# Tuning a nanobody against L-rhamnose mutarotase

The target is bacterial L-rhamnose mutarotase: MKRIGMVIGLRDEHEAEYRRLHAGEGVRDLLAQANIRNFTIYLTRFPDGQLYEFAHYEYVGADYEGDMARLAAHPRNIEWLKMCDPMQVPLPGSDGWTVMEEVYHND

The starting nanobody, numbered sequentially along its chain, is: QWQLVESGGGLVQAGGSLRLSCTASGFISRNSFMGWYRQTAGNEREWVAFITSSGKIYYADSVEGRFTISRDNAKNTVYLQMNSLKPEDTAVYYCAALELGPVYLYVKAYWGQGTPVTVSS

Computed backbone of the complex, before any changes:
Amino acid sequence: MKRIGMVIGLRDEHEAEYRRLHAGEGVRDLLAQANIRNFTIYLTRFPDGQLYEFAHYEYVGADYEGDMARLAAHPRNIEWLKMCDPMQVPLPGSDGWTVMEEVYHND
Amino acid sequence: QWQLVESGGGLVQAGGSLRLSCTASGFISRNSFMGWYRQTAGNEREWVAFITSSGKIYYADSVEGRFTISRDNAKNTVYLQMNSLKPEDTAVYYCAALELGPVYLYVKAYWGQGTPVTVSS
């Protein structure tokens, strides 16, 4: 099992639309097919005034690179990410989500 | 940024072979995939084969064992060797380059214009 933690900014003017899109079906079927489980996004505003998304998911497959490659190449996923991309604000030095280091896990 | 030009399509009899090529103008980043998709009228485009930035190769189940993808980095060119062609392989074939972010949650796709392939029975 792989655990992925990641962070990205969210534009204030897009918060309502972002929430609405993620309340729907989106690409949940494609994520499940890629062996992604428990994909959870938390949203909070930092003291600097910026909204940040903190997300976590678990990967339960056998070939992470292959499953992620097939997900990334899926046309519906490409269009989904294209829709979400302008709503988000990558941290400096990143083109998208910033992967965080796992420092603690308790079963 | 990326321009992709496909060639090699055409008419071929079932059981025959074709070799598609795709030349990219632009920089192939270390974190990009190149590959092939196909589309029939009225249907969604489907992926066929691709090479990841690490050099791993993936095929759709319907073409595995019959199609071979390869890449010539010196020429910024990717090839699709299609053997044992079936009428079901008839489609417009599109070259694609995908620029990827970390954990594959950022994807920017660049498409070629397509090259038609017709496999007659």

Every structure and effect described here comes from computation, not measurement.

## The CDR loops and the target's helices and strands

Trial 1. In which direction do M34I and V107I together shift the binder's affinity for the target?

Prediction: Neither; affinity is likely unchanged. In CDR3, Ile107 keeps the valine's contacts with target Ala72 and Leu81 and also reaches Ile78, but binder Ala109 loses touch with that residue. Position 34 in CDR1 makes no lasting contact either way. The starting design remains the running best.

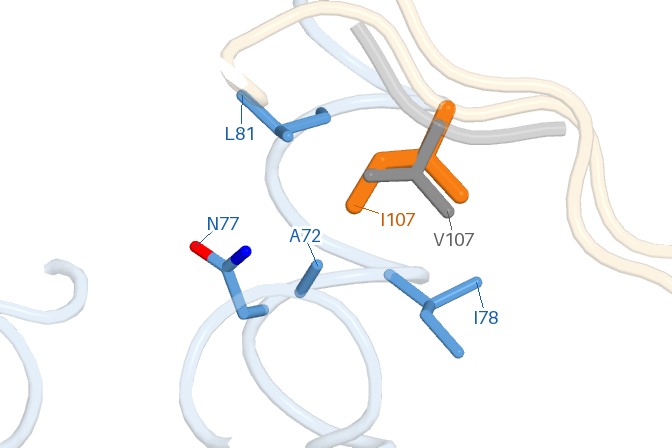
V107I is shown near target Ala72, Ile78 and Leu81, with the old side chain gray, the new one orange and target residues blue. Only one of the repeated predictions is pictured each time, with dashes for its possible hydrogen bonds; the discussion ignores those that don't recur across predictions.

Trial 2. Suppose S54N and V103N are present. Does the nanobody become a poorer binder?

Prediction: No, a better one. In CDR3, Val103 rests against target Ile4 and Val99; Asn103 keeps Val99 and hydrogen-bonds to the backbone of target Trp97. In CDR2, Asn54 bonds to target Glu65 as the serine does, while binder Thr52 stops doing so. The new backbone bond may help, though neither change is tested alone here. Both enter the running best.

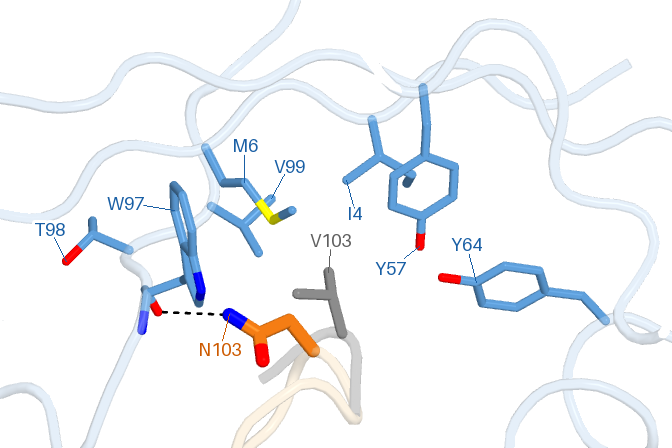
V103N is shown with target Ile4, Trp97 and Val99.

Trial 3. If N103G and Y104D are made, does the binder lose grip on the target?

Prediction: Yes, its grip loosens greatly. Gly103 loses the bond to target Trp97 and only grazes Val99, and binder Leu105 also parts from Trp97. Asp104 still meets target Met68, but a carboxylate probably suits that nonpolar side chain less than an aromatic ring does. Neither change is kept.

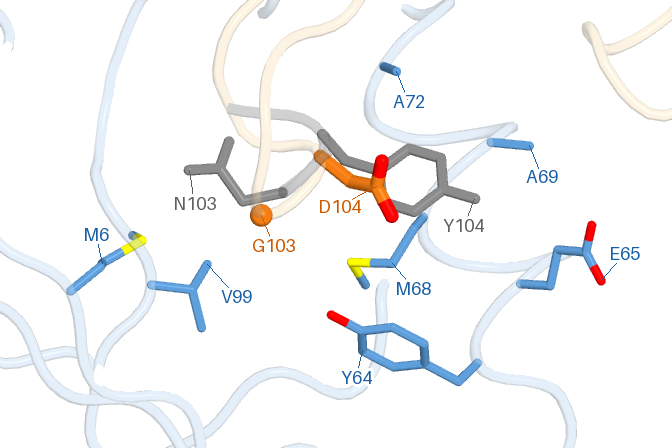
N103G and Y104D are shown with target Tyr64, Met68 and Val99.

Trial 4. Consider F33Y with A109T. Does the pair raise, lower or preserve binding?

Prediction: It lowers binding sharply. In CDR1, Tyr33 stays on target Ala69 and adds a hydrogen bond to Glu65. However, binder Asn54 loses its own bond to Glu65, and binder Phe50 and Tyr58 leave Ala69, so the added hydroxyl may disturb its neighbours. Thr109 meets target Ile78 as the alanine does. The running best stands.

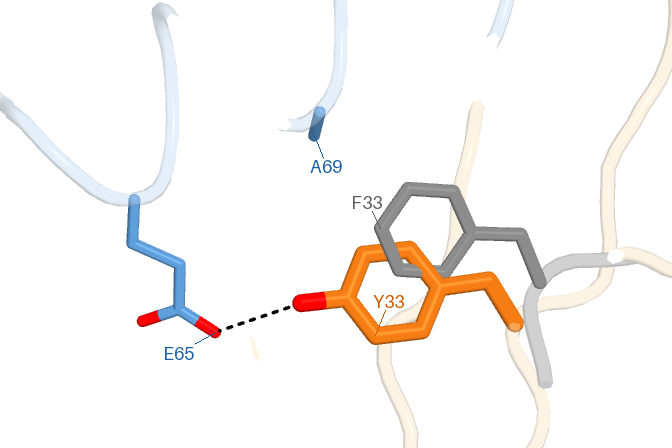
F33Y is shown beside target Glu65 and Ala69.

Trial 5. Which way do N103D and A109V move affinity?

Prediction: Downward; affinity likely drops. Asp103 retains the bond to the backbone of target Trp97 but leans on that residue instead of Val99. Val109 still touches target Ile78, while binder Leu98 no longer does. Either a charge beside nonpolar residues or crowding around Ile78 could be responsible, and both changes are dropped.

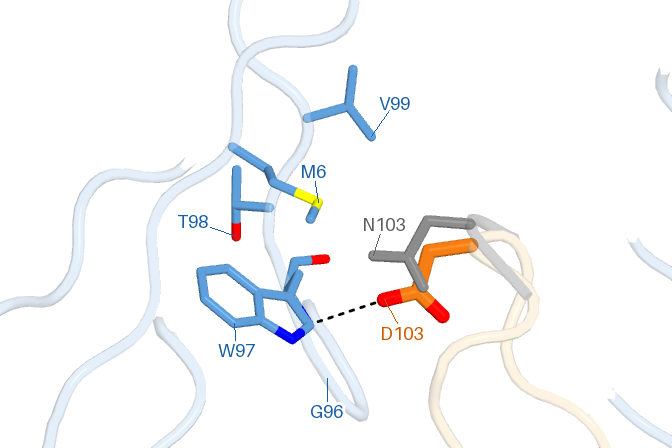
N103D is shown with target Trp97 and Val99.

Trial 6. Suppose the binder carries N54H and L100I. Does it bind less well?

Prediction: No, about as well as before. His54 only brushes target Glu65, so the asparagine's hydrogen bond appears dispensable in this setting. At CDR3 position 100, both leucine and isoleucine merely skim target Ala72. The running best is unchanged.

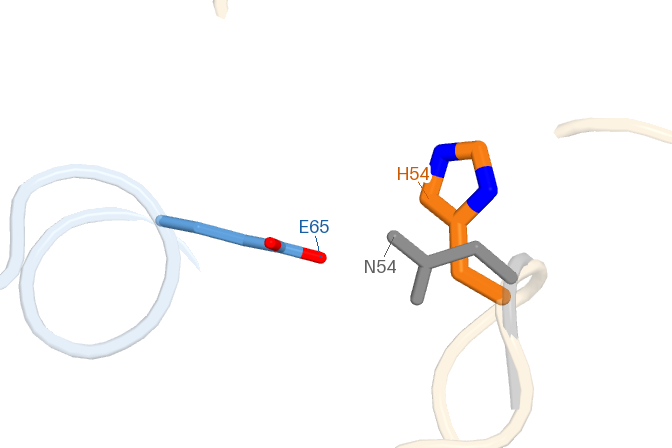
N54H is shown next to target Glu65.

Trial 7. If N103M and V107W are introduced, does the binder's hold weaken?

Prediction: Yes, severely. The variant cannot be placed reliably on the target, so its contacts offer no explanation. Methionine lacks the amide with which Asn103 bonds to target Trp97, and tryptophan may be too large for the site of Val107 against target Ala72 and Leu81, but both ideas are conjecture. Neither change is retained.

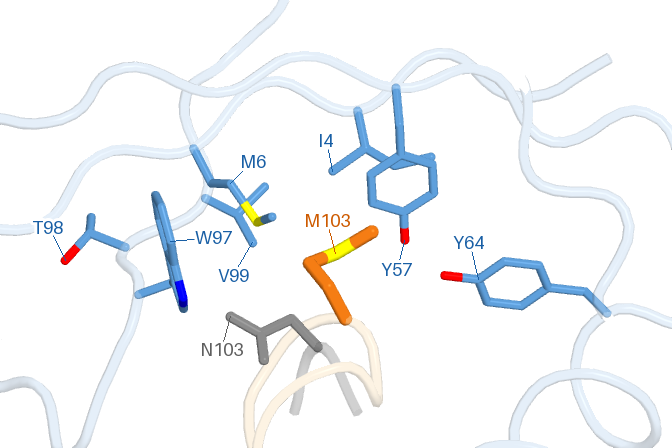
N103M is shown with target Ile4, Trp97 and Val99.

## CDR2 near target Glu65, CDR3 near target Trp97

Trial 8. Consider K56R and Y58F. Is binding raised, lowered or preserved?

Prediction: Raised. Lys56 has no stable partner in the running best, whereas Arg56 forms salt bridges with target Asp63 and Glu65, plausibly because its broad charged group can span both acids. Phe58 keeps the tyrosine's contacts with target Gly66, Ala69 and Arg70, and binder Phe50 regains Arg70. Both changes are carried forward.

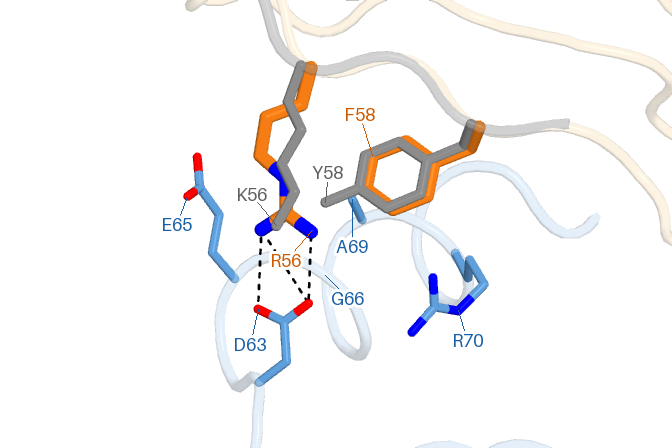
K56R and Y58F are shown with target Asp63, Glu65, Gly66, Ala69 and Arg70.

Trial 9. In which direction do N54S and V107I shift affinity?

Prediction: Downward; affinity likely falls. Ser54 loses the bond to target Glu65, Ile107 misses target Ile78, which Val107 now reaches, and framework Trp47 of the binder leaves target Arg70. Since V107I belongs to a neutral pair in trial 1, serine is the likelier cause. The lost bond alone seems insufficient, however, because His54 is tolerated without it. The running best stands.

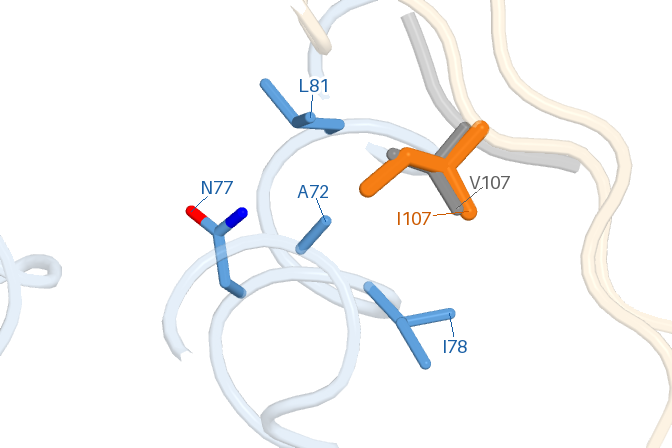
V107I is shown among target Ala72, Ile78 and Leu81.

Trial 10. Suppose L100V and L105V are present. Is the result a poorer binder?

Prediction: No, it is about as good as before. Val105 gives up target Met6 but stays against Trp97 and forms a backbone-to-backbone hydrogen bond with it. Val100 loses only a marginal contact with target Ala72, and binder Tyr104 gains a bond to the backbone of target Glu65. Gains and losses may cancel, and the running best keeps both leucines.

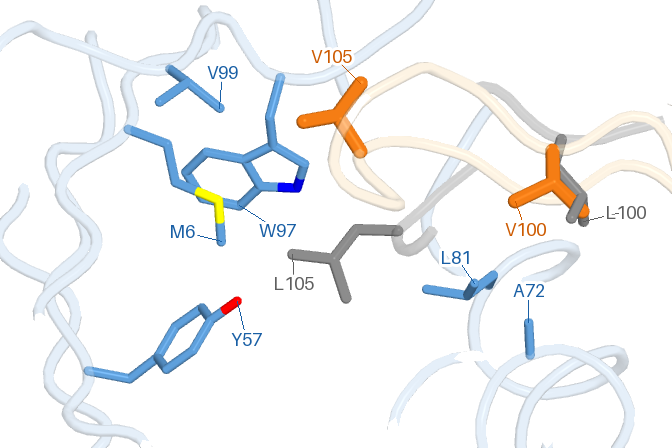
L100V and L105V are shown with target Met6, Ala72 and Trp97.

Trial 11. If Y106M and A109V are made, does the binder lose grip?

Prediction: Yes, its grip loosens. The ring of Tyr106 lies against target Asp85 and Asp95, which the flexible Met106 hardly reaches. Val109 stays on target Ile78, but binder Leu98 loses that contact, as in trial 5, suggesting that valine crowds it out. Neither change is kept.

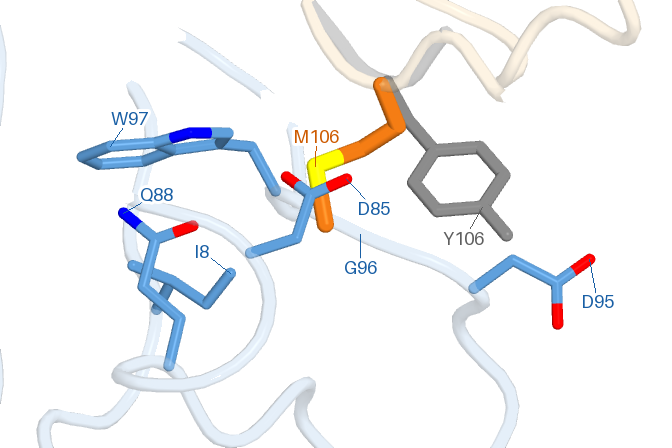
Y106M is shown with target Asp85, Asp95 and Gly96.

Trial 12. Consider F58L with L105I. Does this raise, lower or preserve binding?

Prediction: It lowers binding. Leu58 no longer covers target Gly66, and binder Phe50 comes away from target Ala69 and Arg70, so a flat ring at 58 may support the surrounding packing. Ile105 retains target Met6 and Trp97, although binder Tyr106 loses target Asp95. Either change could contribute, and both are discarded.

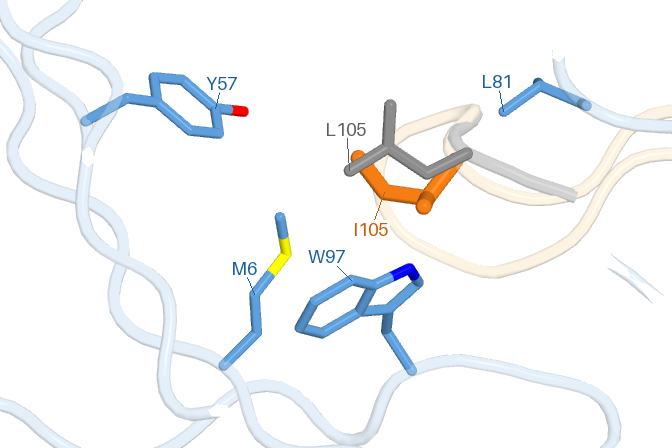
L105I is shown with target Met6, Tyr57 and Trp97.

## Around the target's Asp63 to Arg70 stretch

Trial 13. Which way do R56S and K108G move affinity?

Prediction: Downward; affinity likely drops. Short, neutral Ser56 cannot replace the salt bridges to target Asp63 and Glu65, which is the simplest explanation. CDR3 position 108 has no persistent target contact before or after, though glycine could make the loop more flexible. The running best stays as it is.

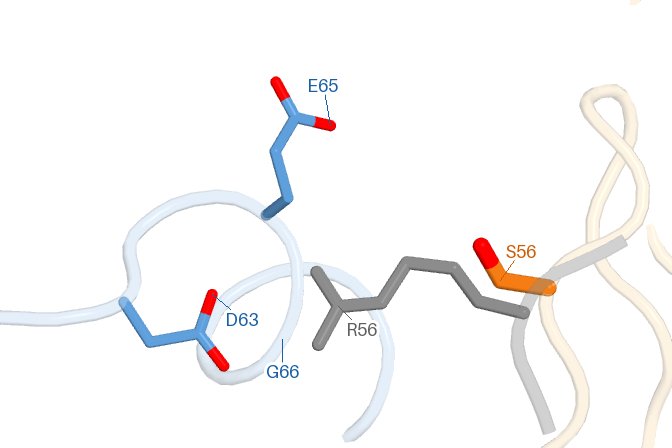
R56S is shown with target Asp63, Glu65 and Gly66.

Trial 14. Suppose N54S and R56K are present. Does the nanobody bind more poorly?

Prediction: Yes, it does. Lys56 keeps a salt bridge to target Asp63 but not to Glu65, and Ser54 also lets go of Glu65. As in trial 9, binder Trp47 leaves target Arg70. Keeping the positive charge is apparently not enough in this combination, so Asn54 and Arg56 remain.

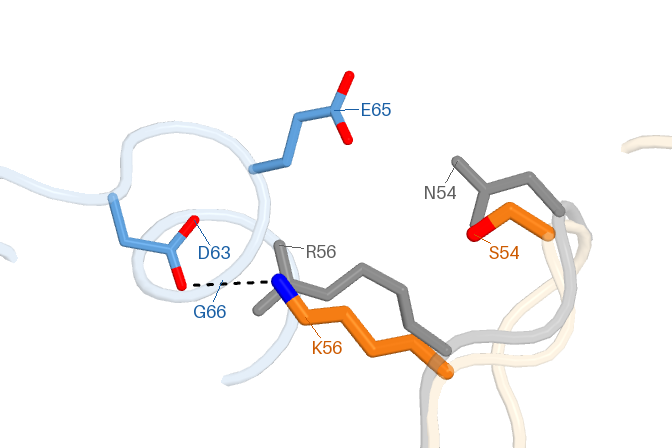
N54S and R56K are shown beside target Asp63 and Glu65.

Trial 15. If F58E and L105Y are introduced, does the binder's grip slacken?

Prediction: Yes, it slackens. Glu58 gains a salt bridge with target Arg70 but gives up Gly66 and Ala69, and binder Arg56 ends up near the like charge of Arg70. Tyr105 keeps target Met6 and Trp97 and adds Val99. The new contacts seem not to repay the lost ring at 58, though the bulkier residue at 105 could also cost something. Neither change is adopted.

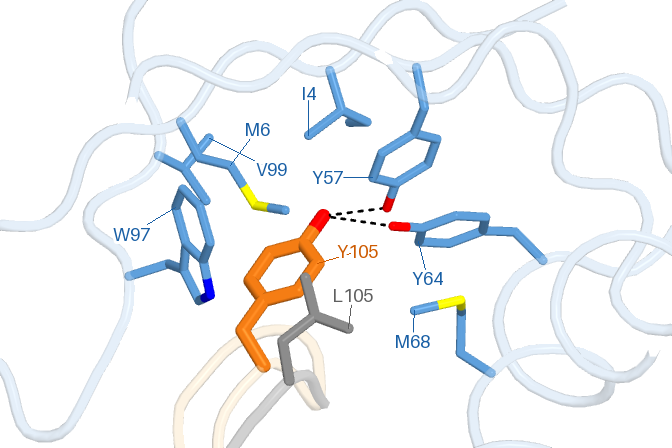
L105Y is shown with target Met6, Trp97 and Val99.

Trial 16. Consider F33I and T52L. Do they raise, lower or preserve binding?

Prediction: They raise it. Thr52 scarcely reaches target Ala69, whereas Leu52 settles against both Ala69 and Glu65. Ile33 keeps the phenylalanine's contact with Ala69. Elsewhere, binder Trp47 gains target Ala73, and binder Leu105 gains target Tyr57. The two aliphatic side chains probably fit the helix face more closely together, and both join the running best.

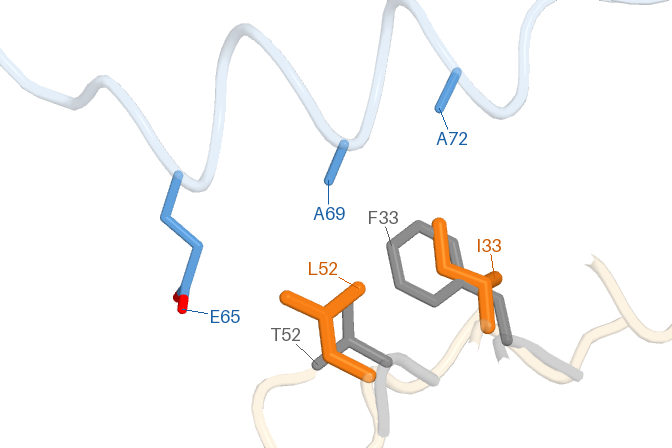
F33I and T52L are shown with target Glu65, Ala69 and Ala72.

## The whole interface

The overall best design carries F33I, T52L, S54N, K56R, Y58F and V103N, and is predicted to bind far better than the start, with a confidently modelled interface: QWQLVESGGGLVQAGGSLRLSCTASGFISRNSIMGWYRQTAGNEREWVAFILSNGRIFYADSVEGRFTISRDNAKNTVYLQMNSLKPEDTAVYYCAALELGPNYLYVKAYWGQGTPVTVSS

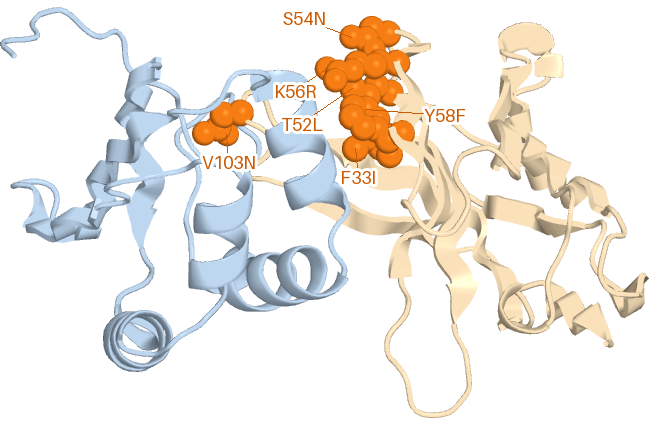
The final complex is shown with the target pale blue, the binder pale orange and the side chains that differ from the start as orange spheres.

The predictions favor a largely nonpolar cover for the target helix bearing Gly66, Ala69, Arg70 and Ala73. The binder supplies aliphatic Ile33 and Leu52 and aromatic Trp47, Phe50 and Phe58, while its Tyr37 bonds to the backbone of Ala73. Beside this patch, target Asp63 and Glu65 are best served by arginine at binder position 56, with asparagine at 54.

In CDR3, the favored residue at 103 is a small neutral amide, although its bond to target Trp97 is absent from the final model. Tyrosines at 104 and 106 meet target Met68 and Asp95, respectively. Binder Leu98, Val107 and Ala109 cover the target's Ala72, Ile78 and Leu81 region, and Leu105 reaches target Met6 and Tyr57. Positions 34 and 100 appear to tolerate conservative swaps.

Because the changes come in pairs, warnings about single residues remain inferences. The largest predicted losses accompany N103G with Y104D, F33Y with A109T, and N103M with V107W. The predictions also favor keeping the rings at 58 and 106, keeping 109 small, and avoiding serine at 54 or 56. They do not reward a new hydrogen bond or salt bridge that comes at the expense of packing around target Ala69.